Client: A tyrosine on one strand of my target lies against the nanobody's CDR3 loop. The target is stage V sporulation protein G from Eubacteriales. How should I read mutations around this site?

Target sequence: MPTVDVRITSMYPPGEVGSIRGYASATIDSCLAIRGIKVVEGGERGLFVSMPSRKTTEGYKEVCFPVTAEFREQLHNVVLSSYQQALEQSVAQQTAPQPEAPEQAGEEPGLQM

Starting nanobody: QVQLVESGGGMVQPGGSLRLSCAASGFTISNSSMSWVRRAPGKGPEWVSMIRSNLNIKLYADSVKGRFTISRDNAKNTLYLQMNSLKPEDTALYYCARNAATEDGEDYWGQGTQVTVSS

Co-folded model of the target and the binder:
């Protein structure tokens, strides 16, 4: 099983970005970074993980995703546990700053960070 | 408007079989990644299976591998889960879901179909 390191890059109050509660990045075996992983509120169905997607004329299509069941479960569990830990720390501090530092590495996609 | 309607659940004895259906409207399932997820009484959701039609990839949780088969019928815009060799631990409310969330985090789940495996 590959090593998975996750950082919660942003968190949002309920309703601010619809049902999105946060974004995460994952580093796989210290070799591959995946950005744009979503943590989504499903109501009574709980929180779930949505992989990075591109909007197309046919809807949203994932651009990066696990291809084995075992790794899917590992990645989703690490993302959700990291989100829960970040949420608990933010609530405990009451005034915690946003967890996402501006991205300055290498390329500017036109967004000031 | 996106809708997912599950059917085909029921009561069966251990070792029996059921075929679940998920009729989709508002989008084309042949171009989508689709999942089956189940929820046993008093437990959280458990992912069961996923299909990626355009990459011909089908994934199964270890607990159902070899017993369950995910498939689709493009003409009917319908997802299926064939469940064989059913066990009491397969008792759950089964949902189908579209995997990729929208920009607002909307995802789509059906209301579920109950599967009960008991003597």
């Amino acid at each position: 099983m590959p090593t998975v390191d996750v950082r919660i890059t942003s968190m949002y109050p309920p309703g601010e970005v619809g049902s999105i509660r946060g974004y995460a990045s994952a580093t796989i075996d210290s070799c591959l970074a995946i950005r744009g992983i979503k943590v989504v509120e499903g109501g009574e169905r709980g929180l779930f993980v949505s992989m990075p997607s591109r909007k197309t004329t046919e809807g949203y299509k994932e651009v990066c995703f696990p291809v084995t069941a075992e790794f899917r479960e590992q990645l989703h569990n690490v993302v959700l546990s990291s989100y829960q830990q970040a949420l608990e720390q933010s609530v405990a501090q009451q005034t915690a700053p946003q967890p996402e530092a501006p991205e300055q590495a290498g390329e500017e996609p036109g967004l000031q960070m | 408007q996106v809708q997912l309607v599950e059917s085909g659940g029921g009561m069966v004895q251990p070792g029996g079989s059921l075929r679940l259906s998920c009729a989709a409207s508002g989008f084309t399932i042949s171009n989508s990644s689709m999942s089956w997820v189940r929820r046993a009484p008093g437990k959280g959701p458990e992912w069961v299976s996923m299909i990626r039609s355009n990459l011909n990839i089908k994934l199964y949780a270890d607990s159902v591998k070899g017993r369950f088969t995910i498939s689709r019928d493009n003409a009917k815009n319908t997802l299926y889960l064939q469940m064989n060799s059913l066990k009491p631990e397969d008792t759950a409310l089964y949902y189908c879901a579209r995997n990729a969330a929208t920009e607002d985090g909307e995802d789509y789940w059906g209301q579920g179909t109950q599967v009960t495996v008991s003597s």

Consultant: That tyrosine is Tyr60, numbering each chain sequentially rather than by an antibody scheme. All structures and binding changes here are computed predictions, unconfirmed by measurement. Each round mutates the incumbent, the best design so far, and is judged against it.

Client: What comes of Arg52→Met + Leu59→Val?

Consultant: The pair scores far below the start. In the binder's CDR2, Arg52 forms a salt bridge with target Glu62 and lies against Phe65, while Leu59 covers target Val67, Thr68 and Ala69. Methionine lacks the charge and valine is shorter, so either could be responsible. The variant has no reliable pose.

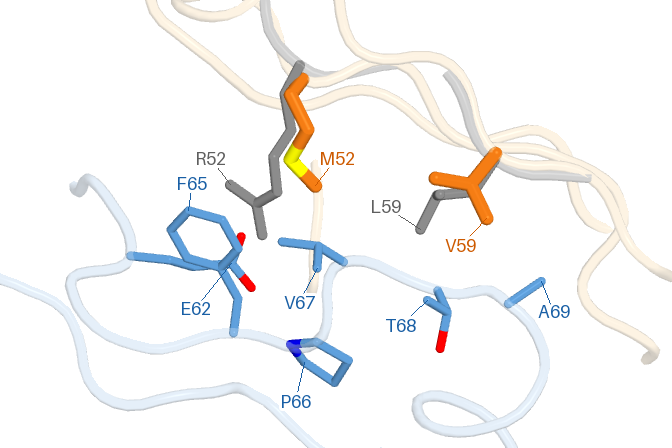
Arg52→Met + Leu59→Val is overlaid on the earlier pose, with old side chains gray, new ones orange, and target residues, including Glu62, Phe65 and Val67, blue. These views use one predicted model apiece and draw its polar contacts as dashes; the text counts only contacts that most of the models share.

Client: And Arg52→Gly + Asn99→Ser?

Consultant: That is predicted to destabilize the complex. Glycine cannot supply Arg52's salt bridge or packing, but Asn99 in CDR3, which grazes target Ser50 and Glu62, changes too. The new placement is uncertain, and the effects cannot be separated.

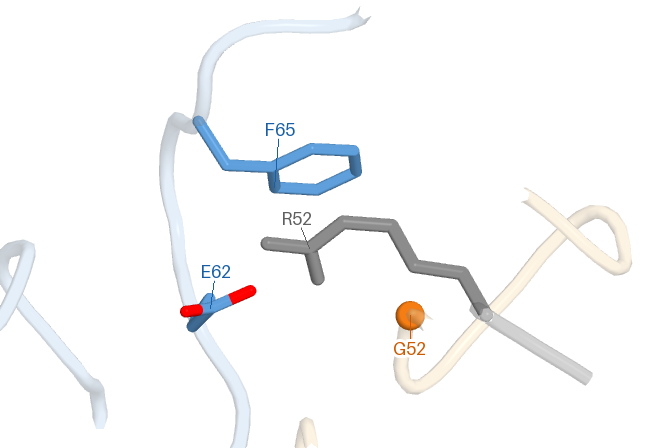
Arg52→Gly appears beside target Glu62 and Phe65.

Client: What about Asp107→Phe in CDR3?

Consultant: It scores far below the incumbent. Asp107 rests against target Phe48, but the variant cannot be placed with confidence, so contacts do not explain the drop.

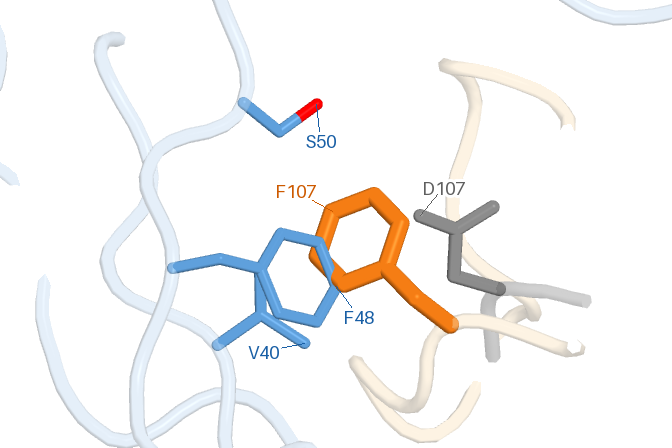
Asp107→Phe is laid onto the earlier pose near target Val40, Phe48 and Ser50.

Client: How does Ile57→Leu + Asp107→Gly fare?

Consultant: It scores above the start, and both mutations carry forward. Leu57 in CDR2 meets target Val67 just as isoleucine does, while Gly107 only brushes target Val40 and Phe48. Removing a charge from that hydrophobic patch may help, or leucine may fit better; neither mutation is isolated.

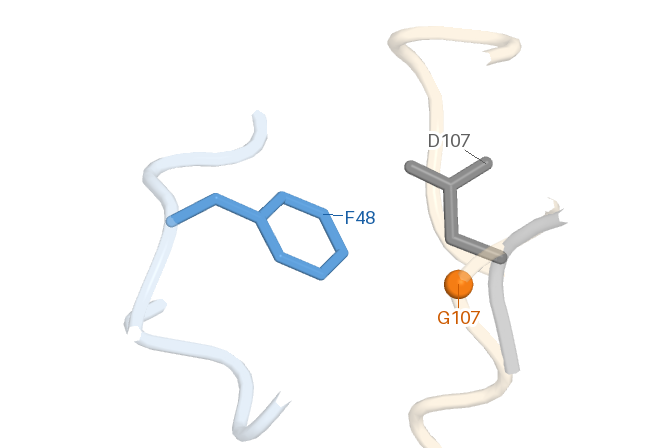
Asp107→Gly is shown with target Phe48.

Client: What happens with Thr28→His + Leu59→Tyr?

Consultant: Together they are predicted to destabilize the complex greatly. Thr28 in CDR1 hydrogen-bonds to target Glu58, and Leu59 sits on the target's Val67 to Ala69 stretch. Histidine might lose that bond, or tyrosine might be too bulky, but there is no dependable pose to tell which.

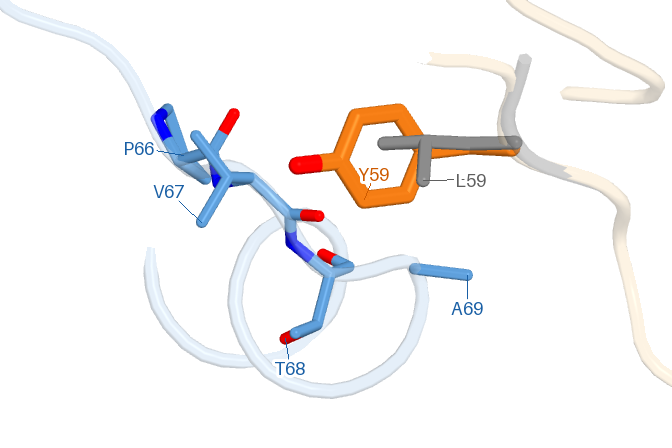
Leu59→Tyr is superimposed on the earlier pose beside target Val67, Thr68 and Ala69.

Client: What does Asn54→Asp do in CDR2?

Consultant: It is predicted to stabilize the complex and joins the incumbent. Asn54 hardly reaches target Lys61, and Asp54 holds no lasting contact. Longer-range attraction to the lysine is plausible, but the contacts do not establish a cause.

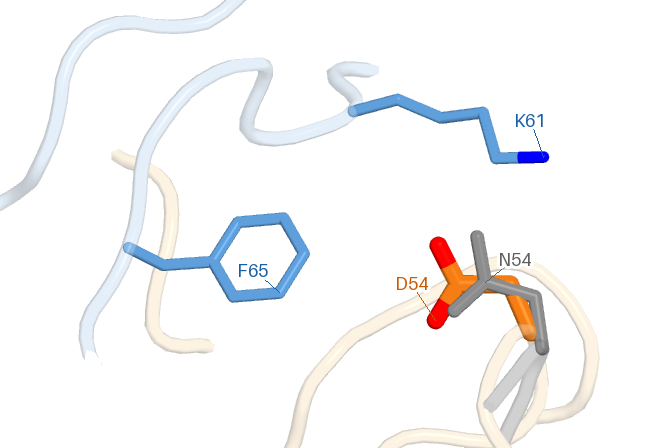
Asn54→Asp is drawn with target Lys61 and Phe65.

Client: How about Asn99→Lys + Thr102→Phe, both in CDR3?

Consultant: This variant scores far below the incumbent. There, Asn99 makes a backbone hydrogen bond to target Ser50, and Thr102 leans on target Tyr60. Both replacements are larger and could crowd the loop, though the pose is unresolved and neither can be blamed alone.

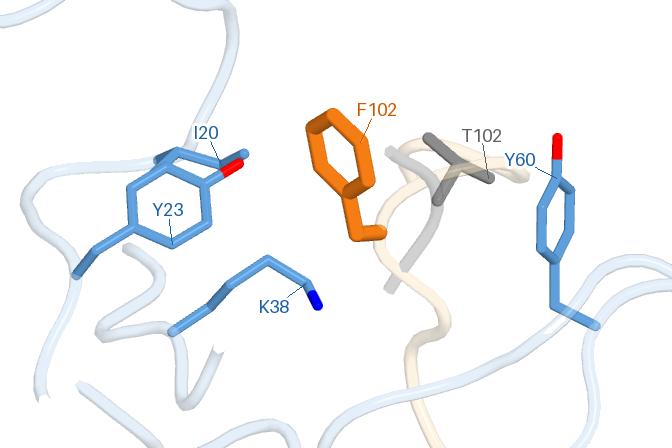
Thr102→Phe is seen among target Ile20, Tyr23, Lys38 and Tyr60.

Client: And Arg98→Phe + Ala100→His, in the same loop?

Consultant: The pair scores about level with the incumbent and is not kept. His100 lies against target Tyr60 as alanine does. Arg98 only skims Tyr60, whereas Phe98 makes a backbone hydrogen bond to target Arg45. In the framework, Arg39 gains a salt bridge with target Glu44, while Tyr95 and Gly110 lose their contacts with Arg45. Gains and losses may roughly cancel.

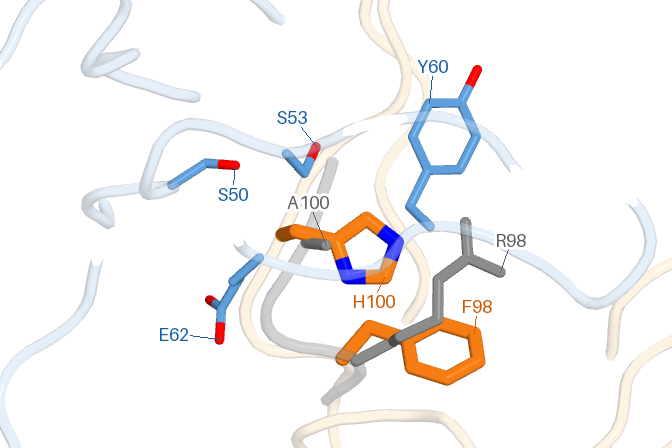
Arg98→Phe + Ala100→His appears with target Ser50, Tyr60 and Glu62.

Client: Where does Ser33→Lys in CDR1 land?

Consultant: It scores far below the incumbent. Ser33 has only a glancing contact with target Glu62, and lysine turns that into a salt bridge. However, binder Ala100 leaves target Tyr60, Ala101 loses its backbone bond to target Ser50, and Trp109 leaves target Gly42. Accommodating the long side chain seems to cost more than the charge pair returns.

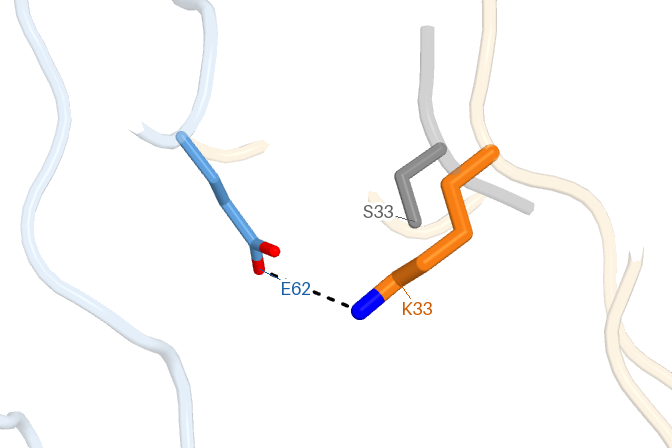
Ser33→Lys is shown next to target Glu62.

Client: What is the result of Gly107→Phe?

Consultant: It scores above the incumbent and carries forward. Glycine has no persistent contact, whereas Phe107 packs against target Ile20, Lys38, Val40, Phe48 and Ser50, a largely nonpolar surface suited to a ring. Binder Ala101 also trades its bond to Ser50 for packing and a backbone-to-backbone hydrogen bond with Tyr60, which binder Thr102 and Glu103 release.

The same phenylalanine scores far below the start when the binder still has Ile57 and Asn54. Its benefit therefore appears to depend on one or both CDR2 mutations, for reasons the contacts do not reveal.

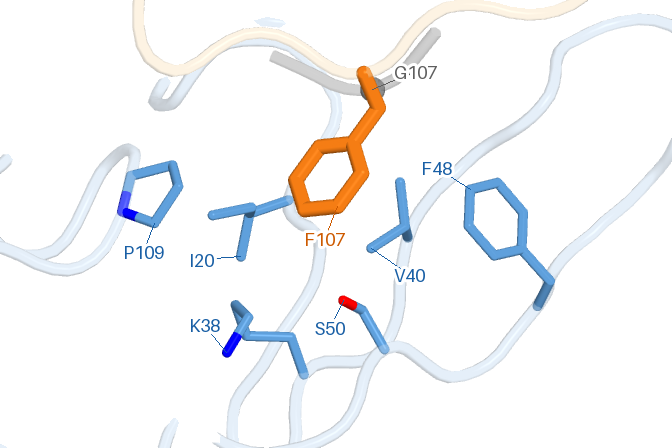
Gly107→Phe is drawn among target Ile20, Lys38, Val40, Phe48 and Ser50.

Client: What about Leu59→Val on its own?

Consultant: It is predicted to destabilize the complex severely. Leucine spans target Val67, Thr68 and Ala69, and the shorter, beta-branched valine probably cannot, although no trustworthy pose shows this. Along with the earlier pair containing tyrosine, it suggests a need for leucine's particular size and shape.

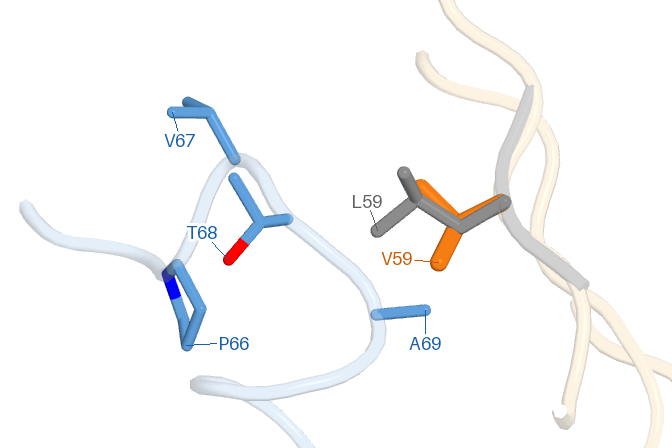
Leu59→Val is placed on the earlier pose by target Val67, Thr68 and Ala69.

Client: How does Asn99→Ala compare?

Consultant: Alanine scores far below the incumbent. The backbone bond from position 99 to target Ser50 disappears, leaving only faint contact with Ser50 and Glu62. Binder Ala101 switches from Tyr60 back to Ser50, and Phe107 loses its contact with that serine. Asparagine's side chain may help shape the loop, even though its bond to the target uses the backbone.

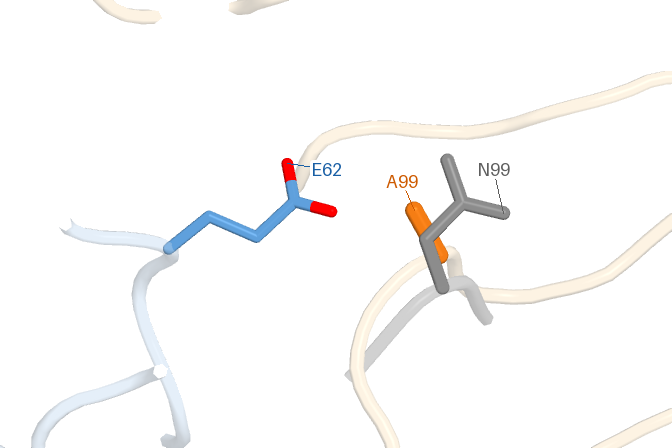
Asn99→Ala is pictured near target Glu62.

Client: And Gly105→Pro in CDR3?

Consultant: The prediction is that it strongly destabilizes the complex. Gly105 scarcely meets target Tyr60, while proline settles against target Gly18 and Ser19. Meanwhile, binder Asn31 and Asn99 lose their hydrogen bonds to target Glu58 and Ser50, and Ala100 comes off Tyr60. Proline's rigid backbone may forbid a loop shape that glycine allows.

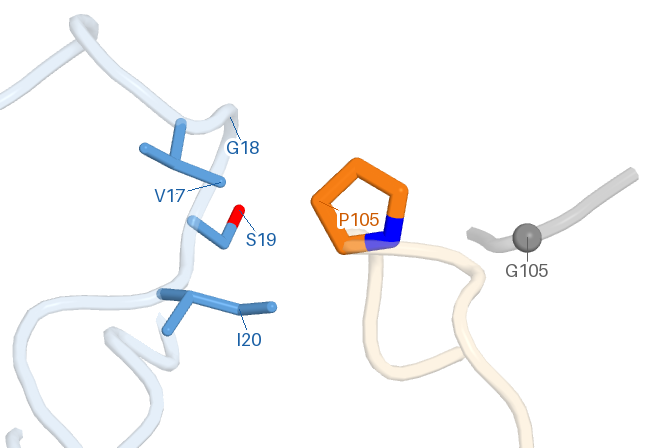
Gly105→Pro is shown by target Gly18, Ser19 and Ile20, with the old binder laid onto the new pose.

Client: What follows from Asn31→Asp + Glu106→Asp?

Consultant: That combination scores below the incumbent. Asn31 in CDR1 hydrogen-bonds to target Glu58; aspartate still touches it but brings two negative charges together. In CDR3, position 106 loses a marginal contact with target Ser19. Repulsion is the likelier cause, though it is not isolated.

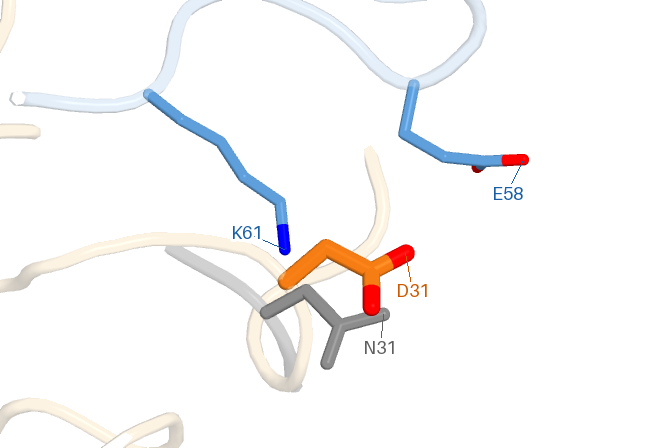
Asn31→Asp appears alongside target Glu58 and Lys61.

Client: What does Asn99→Leu do?

Consultant: Leucine scores far below the incumbent. It keeps the backbone bond to target Ser50 and adds packing against Phe48, but the binder shifts. Asn31 loses its bond to target Glu58, and Tyr60 loses both Ala100's packing and Ala101's backbone bond. As with alanine, replacing this asparagine seems to disturb how CDR3 meets Tyr60.

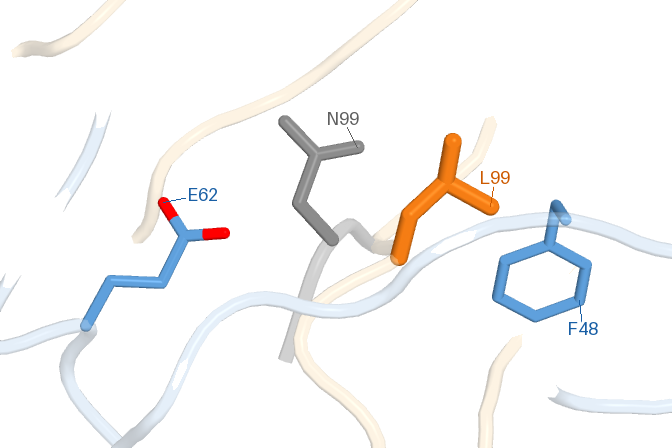
Asn99→Leu is drawn with target Phe48 and Glu62.

Client: How does Ala101→Ser fare?

Consultant: It is predicted to destabilize the complex. Ala101 packs against target Tyr60 and pairs with its backbone, whereas serine hydrogen-bonds to target Ser50. The pose moves, and although binder Lys65 gains a salt bridge with target Glu70, Asn99 loses its bond to Ser50 and Trp109 leaves target Gly42. The hydroxyl may draw the loop into a less favorable arrangement.

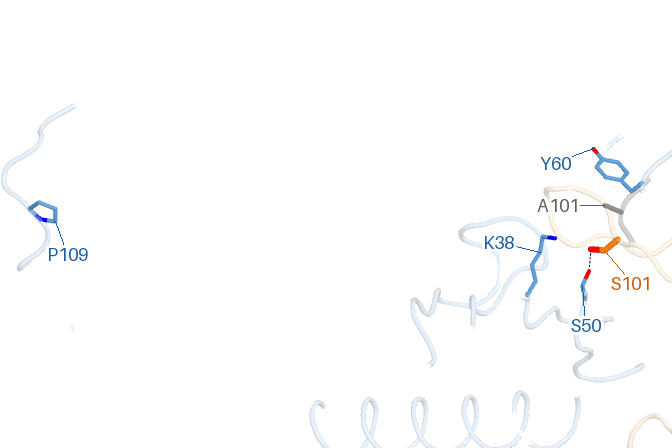
Ala101→Ser is seen with target Lys38, Ser50 and Tyr60.

Client: Which design is best overall?

Consultant: The one carrying Asn54→Asp + Ile57→Leu + Asp107→Phe. It scores far above the start, and its interface is predicted with confidence.

Final nanobody: QVQLVESGGGMVQPGGSLRLSCAASGFTISNSSMSWVRRAPGKGPEWVSMIRSDLNLKLYADSVKGRFTISRDNAKNTLYLQMNSLKPEDTALYYCARNAATEDGEFYWGQGTQVTVSS

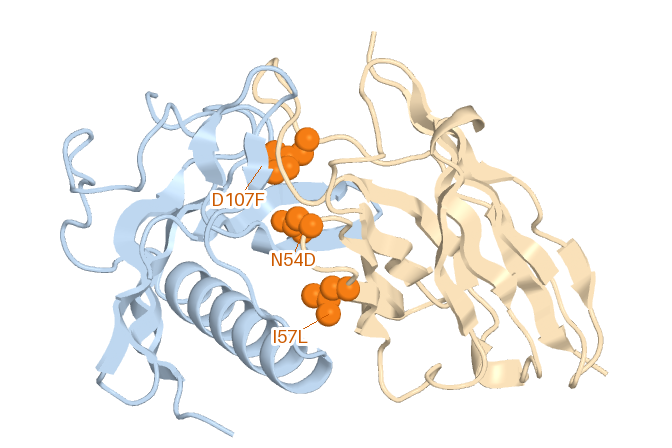
The whole final complex shows the target in pale blue and the binder in pale orange, with side chains that differ from the start as orange spheres.

Client: So what does this target want from a binder?

Consultant: In CDR3, the predictions favor a small, nonpolar Ala101 against target Tyr60, with Ala100 alongside, Asn99 at target Ser50 and a flexible Gly105. They favor an aromatic Phe107 on the target's Ile20, Val40 and Phe48 patch, at least when Asp54 and Leu57 are present.

In the other loops, the favored design puts a neutral, polar Asn31 at target Glu58, a small Ser33 and a positive Arg52 at target Glu62, and leucines 55, 57 and 59 along the target's Phe65 to Ala69 stretch. The framework contributes too, with Trp47 on the target's helix, and Tyr95 and Trp109 against target Arg45.

The predictions argue against shortening Leu59, replacing Asn99, or introducing lysine at 33, serine at 101, proline at 105 and probably an acid at 31. A new contact tends not to pay when it pulls binder Ala100 or Ala101 away from Tyr60.